# Fitting a minibinder to a corrinoid adenosyltransferase

A phenylalanine sits on a loop of this bacterial corrinoid adenosyltransferase, with arginine and lysine side chains close by. The starting design, a helical minibinder of 68 residues, surrounds this ring and extends toward the target's C-terminal tail.

Target sequence: MPGLIHIYCGNGKGKTTAATGLAVRAAGAGKKVVFTQFFKDGDSSEISILQTIANIRTVHCKTVRGFWKRMDDLQKAKVSEDYTKFLADVIALARDADLLVLDEIISACNHGTITETVVLDFLRSKPKGLEVVLTGRNPSEELLVLADYVSEMRKIKHPHDCGIAAREGIEF

Starting binder: RDYDDLFSEEEIDDLFDNIERKVKKVYGLDPGDEGFDRGQIRYFSENIEKFTPKQQDIFYYIAYDYLD

Predicted structure:
């Protein structure tokens, strides 16, 4: 069965939630899932549950902690080095998977944390049976051309605009 | 990434120096510790009334890729 490329993008809530839901569905059907995230270090609420699911393997990069936009040049260089090696390891791991989730990889490309050409080359040469999901805002035209599904989470309304804070278990 | 309303580096640093100090005091977490990023989000979110609307905009601008 051919594996397809999905992009979950947009400025609204739900990109990671959608990717998580697909990972659970695929695992429930007996498929092997590799679930990865960029920028996030694996402490978000859903990860502990995903780790209990036999067909799901969660993998996270260990690197300099802190928010990317706050980092100095030396910190950013280290993060970029670590995520570049991480991506290569994830690509190798995905050879034996049915579904690969790359949460926030589009943001990592846009920030220059990783080189987008590496992602594009992977998508062009991936195993034909491997399903891939990429999430993040503002995918490039090159990514959009390669994708088979593009789903945009458009912000129509958001509780932040009304002063409601992020809530553990819901936003993080 | 640039915000439509430009924030000075001093405004950003003042906010995060405060949050990081509180994360240390309240949760015992230093920069580099496991859970530090989540601790910053938790402290800000649980204490949102202590931050001006401008400080709230700064926080979301910085932490954007770490929330869903």
């Amino acid at each position: 069965m051919p594996g397809l490329i999905h992009i979950y993008c947009g400025n609204g809530k739900g990109k990671t939630t959608a990717a998580t839901g697909l990972a659970v569905r695929a695992a429930g059907a007996g498929k092997k899932v590799v679930f990865t995230q960029f920028f996030k270090d694996g402490d978000s609420s859903e990860i502990s549950i995903l780790q209990t699911i036999a067909n799901i393997r969660t993998v996270h990069c260990k690197t300099v902690r802190g928010f990317w936009k706050r980092m100095d040049d030396l910190q950013k260089a280290k993060v970029s080095e670590d995520y570049t090696k991480f991506l290569a390891d994830v690509i190798a791991l995905a050879r034996d998977a049915d579904l690969l989730v790359l949460d926030e990889i589009i943001s990592a490309c846009n920030h220059g944390t990783i080189t987008e050409t590496v992602v594009l080359d992977f998508l062009r040469s991936k195993p034909k049976g491997l399903e891939v999901v990429l999430t993040g805002r503002n995918p490039s035209e090159e990514l959009l051309v390669l994708a088979d599904y593009v789903s945009e989470m458009r912000k129509i309304k958001h509780p932040h605009d009304c002063g409601i804070a992020a809530r553990e278990g819901i936003e993080f | 990434r640039d915000y439509d309303d430009l924030f000075s580096e001093e405004e950003i640093d003042d906010l995060f120096d405060n949050i990081e100090r509180k994360v240390k005091k309240v949760y015992g977490l230093d920069p580099g510790d496991e859970g530090f990023d989540r601790g910053q989000i938790r402290y800000f979110s649980e204490n949102i009334e202590k931050f001006t609307p401008k400080q709230q905009d700064i926080f979301y601008y910085i932490a954007y890729d770490y929330l869903d």

Every structure and outcome here comes from computer prediction, and none has been confirmed by experiment. Each trial edits the incumbent, the best design so far, and is compared with it.

## 1. D13E/F16D/G32E/R42K

With D13E/F16D/G32E/R42K, predicted affinity is far lower, and the model cannot place the binder reliably. In the incumbent, binder F16 lies against target F67 and R70, while D13 and R42 form salt bridges to target R70 and E168, and the G32 backbone bonds to target R65. Replacing a contact ring with a carboxylate is a plausible cause, but the edits cannot be separated.

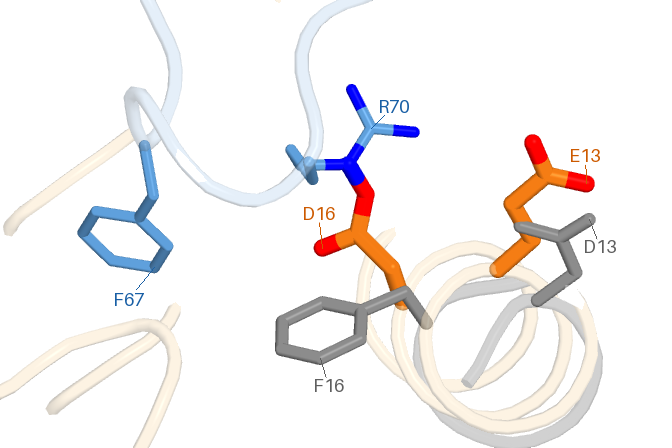
F16D and D13E near target F67 and R70, with old side chains gray, new ones orange and target residues blue. In every panel, a dashed line is a polar contact in that particular model; the text follows the consensus of the predictions, so the two can differ.

## 2. D13A/I41L/S45L/Y64W

D13A/I41L/S45L/Y64W is predicted to be harmless. Alanine gives up the salt bridge to target R70. On helix 2, L41 keeps target F67 but loses F172, which binder L45 now touches. W64 still rests against target R137, without the tyrosine's hydrogen bond. Gains and losses may cancel, and the incumbent stays.

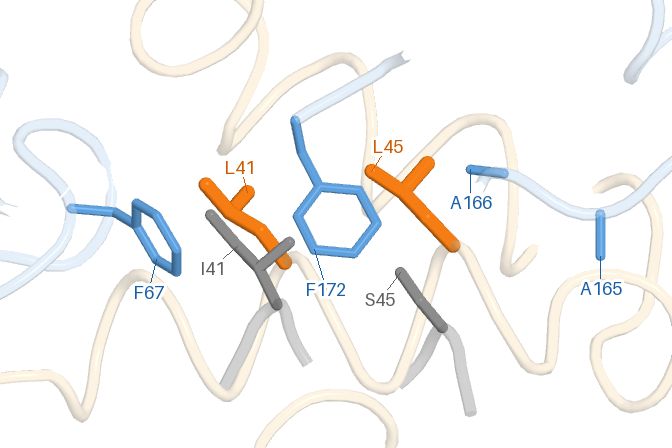
S45L and I41L with target F67, A165, A166 and F172.

## 3. F7Y

F7Y leaves predicted affinity about the same. Neither ring at this binder loop position makes lasting contact with the target, so the added hydroxyl has no partner there. The edit is not kept.

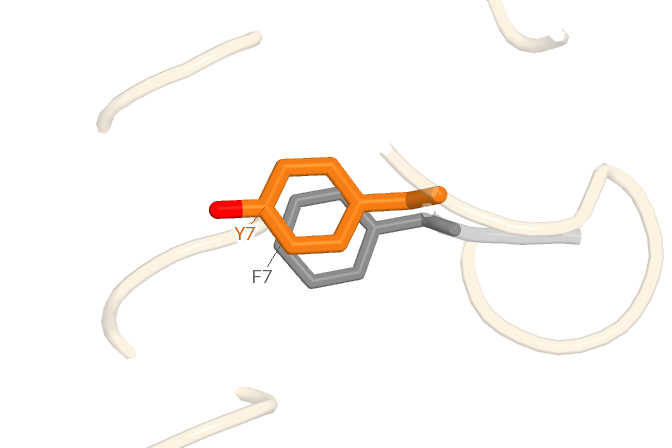
F7Y, with no target residue near enough to draw.

## 4. D2S/R38K/I48F/I62V

After D2S/R38K/I48F/I62V, the modelled interaction is essentially unchanged. Binder K38 preserves the arginine's salt bridge to target E168 but drops its hydrogen bonds to target S45 and the F172 backbone. F48 spreads from target A165 onto G163 and I164, whereas the smaller V62 retains only target F67. Position 2 stays clear of the interface. The exchange brings no net benefit and is set aside.

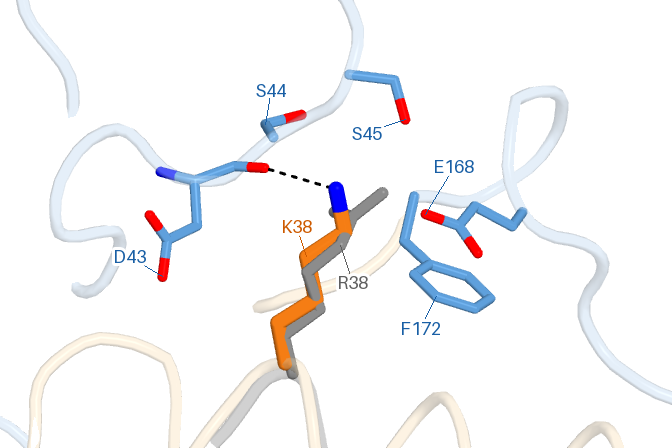
R38K with target D43, S44, S45, E168 and F172.

## 5. F16Y

F16Y is predicted to impair binding. Both rings lie between helix 1 and target F67 and R70, and binder D17 even gains a salt bridge to R70, so the contacts do not explain the loss. One possibility is that the hydroxyl sheds water without finding a replacement partner.

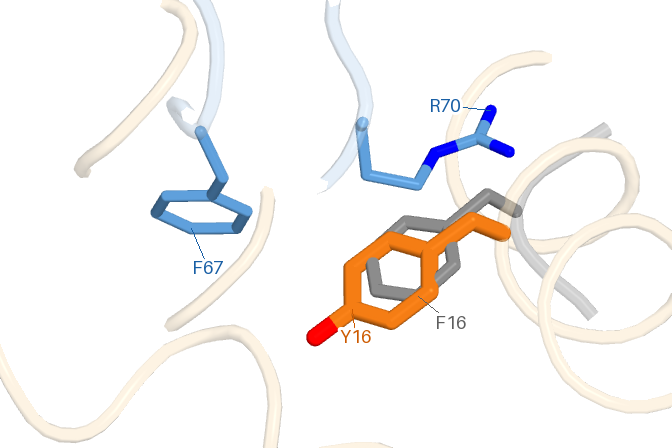
F16Y beside target F67 and R70.

## 6. E20Q/D37S/D57E/I62L

The modelled interaction gets weaker with E20Q/D37S/D57E/I62L. Neutral Q20 loses the salt bridge to target R70, and L62 slips off target F67. S37 keeps the hydrogen bond to the target G66 backbone and removes a like charge near target D41, while E57 loses a marginal contact with target H160. The lost ion pair and the altered fit around F67 are both candidate causes.

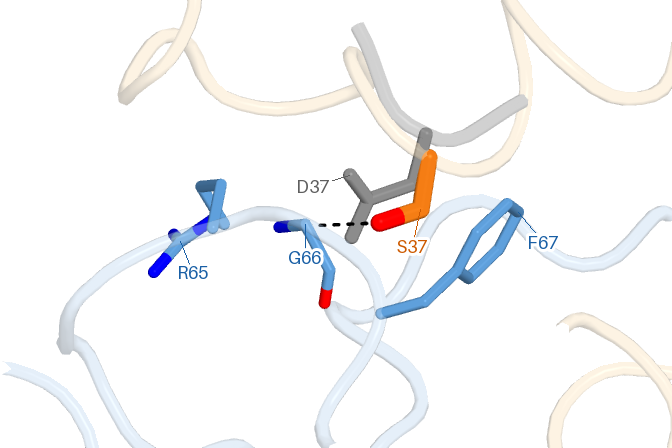
D37S with target R65, G66 and F67.

## 7. R38K/S45I/D65H/Y66M

The variant R38K/S45I/D65H/Y66M is predicted to bind worse. On helix 3, M66 still touches target F67 but lacks the tyrosine's contact with F39 and its hydrogen bonds to the target's G66 and W68 backbone. H65 reaches target F39 and E104 but forfeits hydrogen bonds to S107 and H111. K38 again bonds less widely than arginine, and I45 exchanges a hydrogen bond for nonpolar contact around target A166. Since R38K was tolerated in trial 4, suspicion leans toward the other edits.

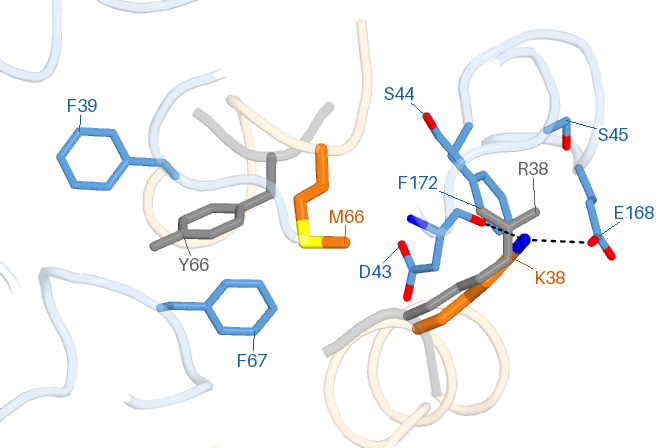
R38K and Y66M among target F39, D43, F67, E168 and F172.

## 8. D33E

D33E has no appreciable effect on predicted binding. Either acid in this binder loop only grazes target R65, and the extra methylene creates no salt bridge. Aspartate stays.

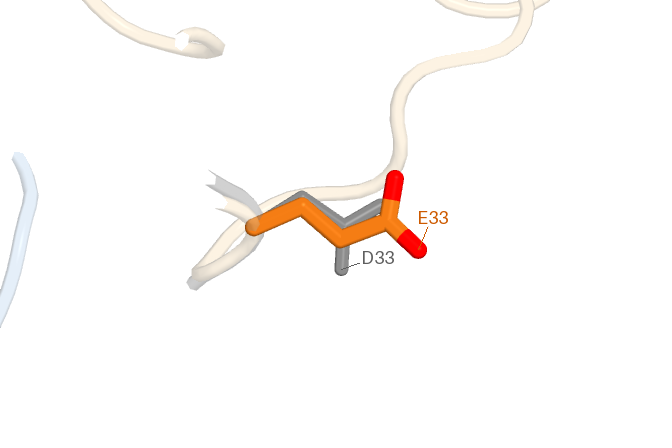
D33E, with no target residue within drawing range.

## 9. E9Q/D13N/P31A/I62V

Predicted affinity is higher with E9Q/D13N/P31A/I62V, and this design becomes the incumbent. On helix 1, Q9 forms a new hydrogen bond to the target K69 backbone. N13 hydrogen-bonds to target R70 in place of the old salt bridge, and binder D17 takes up an ion pair with that arginine. V62 contacts target F67 and K69 but no longer R70.

In the following loop, the backbones of binder A31 and D33 join G32 in bonding to target R65, and binder F36 settles against it. Removing proline may free the loop to fit this arginine, although no edit is isolated to earn the credit.

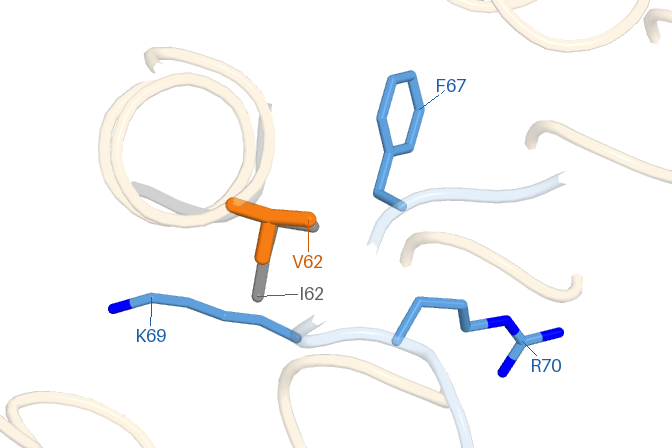
I62V with target F67, K69 and R70.

## 10. L67A

L67A is predicted to be harmful. The leucine at the end of helix 3 rests against target F172, which alanine's methyl group does not reach. Farther away, binder A31 and F36 lose hold of target R65. The leucine's bulk probably helps seat the binder as well as supplying nonpolar contact.

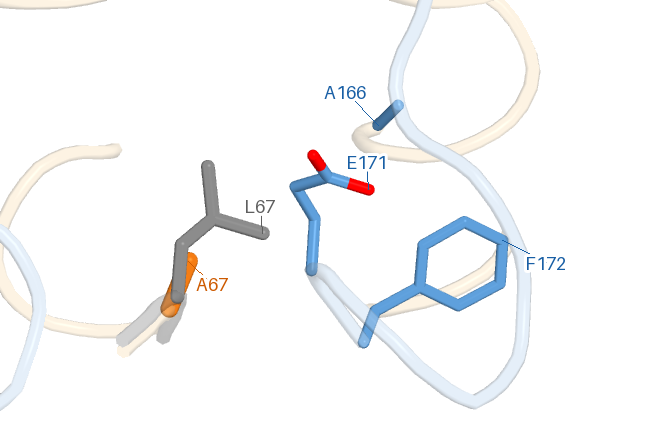
L67A near target A166, E171 and F172.

## 11. F16Y/R38Y/S45T/D68A

F16Y/R38Y/S45T/D68A makes the modelled interaction weaker. Y38 offers target E168 a hydrogen bond in place of a salt bridge, and T45 touches target A165 and A166 without the serine's hydrogen bond. The binder's terminal D68 had bonded to the target backbone from G14 through T17, where amide groups suit a carboxylate; alanine merely brushes T16. Y16 keeps its neighbours but was already unfavorable alone, so the cost of the other edits is uncertain.

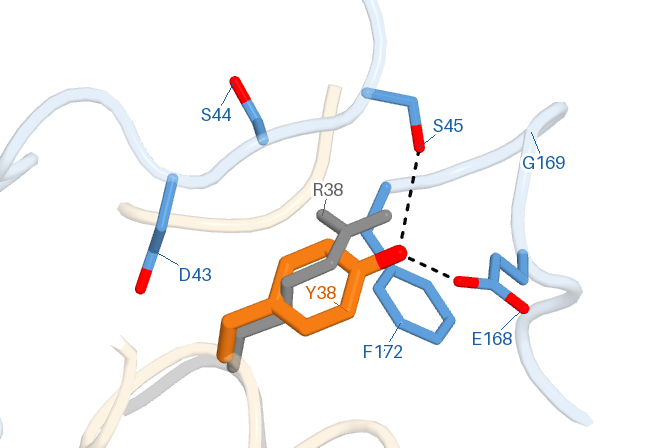
R38Y with target D43, S44, S45, E168 and F172.

## 12. D65E

D65E is predicted to improve binding and is carried into the new incumbent. The aspartate on helix 3 hydrogen-bonds to target S107 and H111 but sits close to the like charge of target E104. Glutamate keeps the H111 bond, lies along F39, E104 and S107, and bonds through its backbone to target K40. Its extra methylene plausibly adds contact while letting the carboxylate avoid that repulsion. Nearby, binder Y66 leaves target F39 and bonds to D43, and binder L67 moves off target F172.

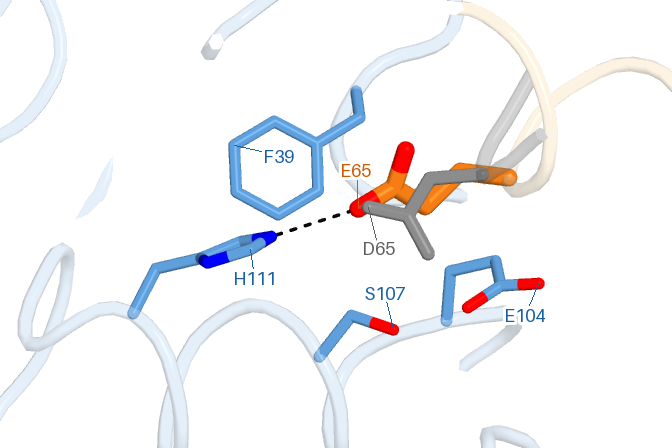
D65E with target F39, E104, S107 and H111.

## 13. E65V

With E65V, predicted affinity is lower. Valine retains the contacts with target F39, E104 and K40 but cannot hydrogen-bond to H111. Binder Y64 picks up bonds to target S107 and H111, while Y66 loses contacts around target D43 and S44. Removing the charge near E104 is apparently not enough: the position seems to need both reach and a polar tip.

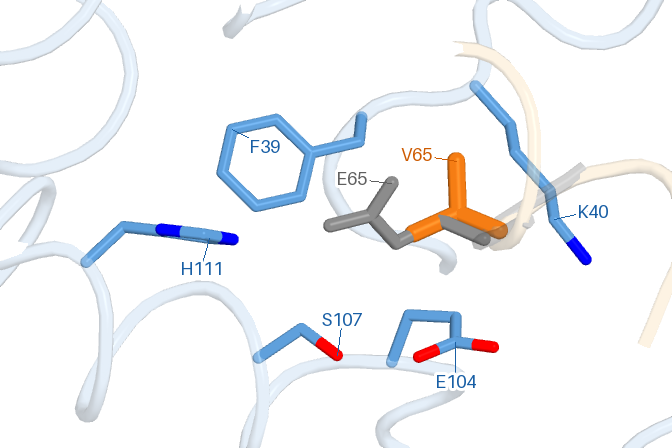
E65V with target F39, K40, E104, S107 and H111.

## 14. R1E/D2E/D33G/F36L

R1E/D2E/D33G/F36L is predicted to bind far worse. Binder R1 had hydrogen-bonded to target N110 and lain against N138; glutamate scarcely reaches N138, although E2 gains a salt bridge to target R137. L36 loses the ring's contact with target R65, and the backbone bonds from binder positions 31 to 33 all disappear. Flexible glycine and the missing ring may together loosen this loop, but the damage at the N-terminus could matter too.

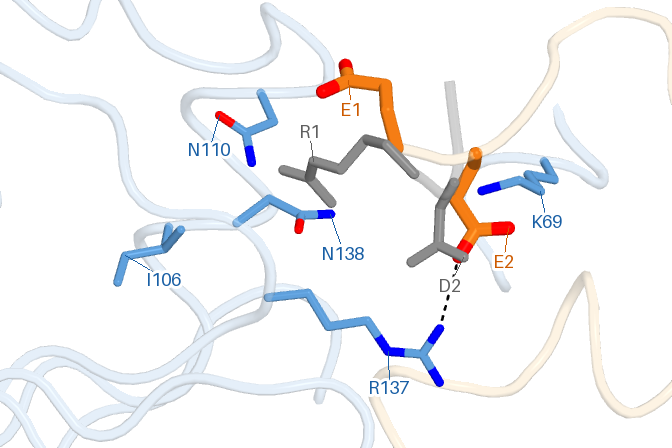
R1E and D2E near target K69, N110, R137 and N138.

## 15. Y3F

Y3F is predicted to be harmless. Neither side chain in this N-terminal stretch engages the target consistently, so removing the hydroxyl breaks no interface bond. Tyrosine is retained.

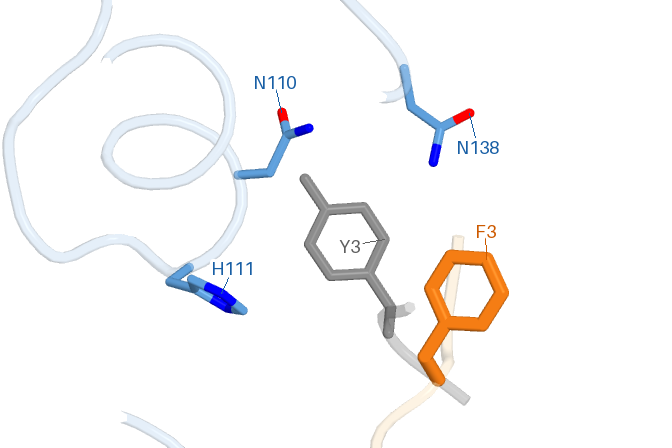
Y3F in the vicinity of target N110, H111 and N138.

## 16. R1Y/G32A/E34F/I48A

The modelled interaction becomes much weaker under R1Y/G32A/E34F/I48A. Y1 abandons target N110 and N138, A48 is almost out of reach of target A165, and F34 finds no partner. Binder positions 31, 32 and 36 also let go of target R65, perhaps because the loop needs a backbone shape that glycine adopts more easily. As in trial 14, the N-terminus and this loop are disrupted together, so their shares remain unknown.

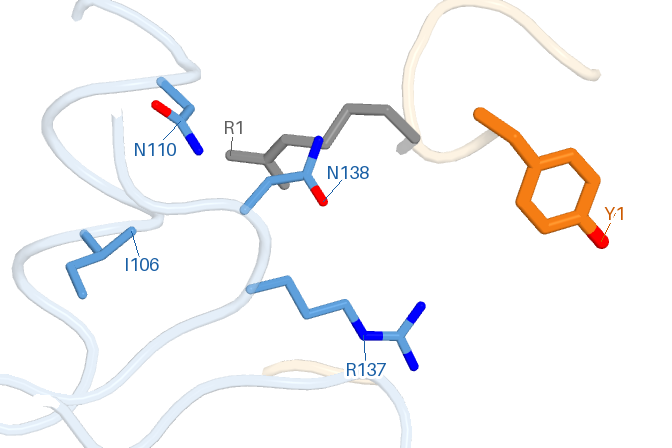
R1Y near target I106, N110, R137 and N138.

## The resulting design

The best design overall comes from trial 12 and carries E9Q/D13N/P31A/I62V/D65E. It is predicted to bind far better than the starting design, with a confidently modelled interface.

Final binder: RDYDDLFSQEEINDLFDNIERKVKKVYGLDAGDEGFDRGQIRYFSENIEKFTPKQQDIFYYVAYEYLD

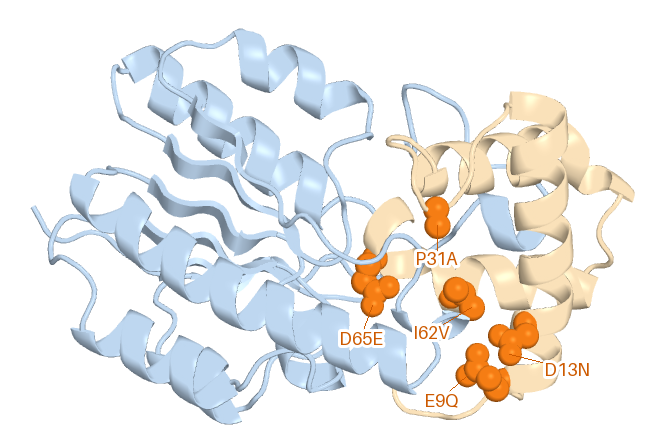
The whole final complex, with the target pale blue, the binder pale orange and side chains that differ from the start as orange spheres.

## What this target wants

The predictions favor a largely nonpolar enclosure for target F67, supplied by binder F16, I41, V62, A63 and Y66. Around it they favor polar partners: amides at binder positions 9 and 13 for target K69 and R70, and acids at 17 and 20 for R70. Target R65 is best met by the backbone of binder residues 31 to 33, with glycine at 32 and a ring at 36. These preferences rest mostly on grouped edits, as do those for arginine at binder position 1, a cation at 38 facing target E168, a large nonpolar group at 48 and a terminal aspartate beside target G14 and K15.

Single edits give firmer guidance. Predicted binding is better with glutamate at binder position 65 than with aspartate or valine, with phenylalanine at 16 than with tyrosine, and with leucine at 67 than with alanine. Conservative swaps at binder positions 3, 7 and 33 offer little. Above all, the models argue against combinations that put a charge in place of the ring beside target F67, or that strip the binder's contacts from target R65 and N110.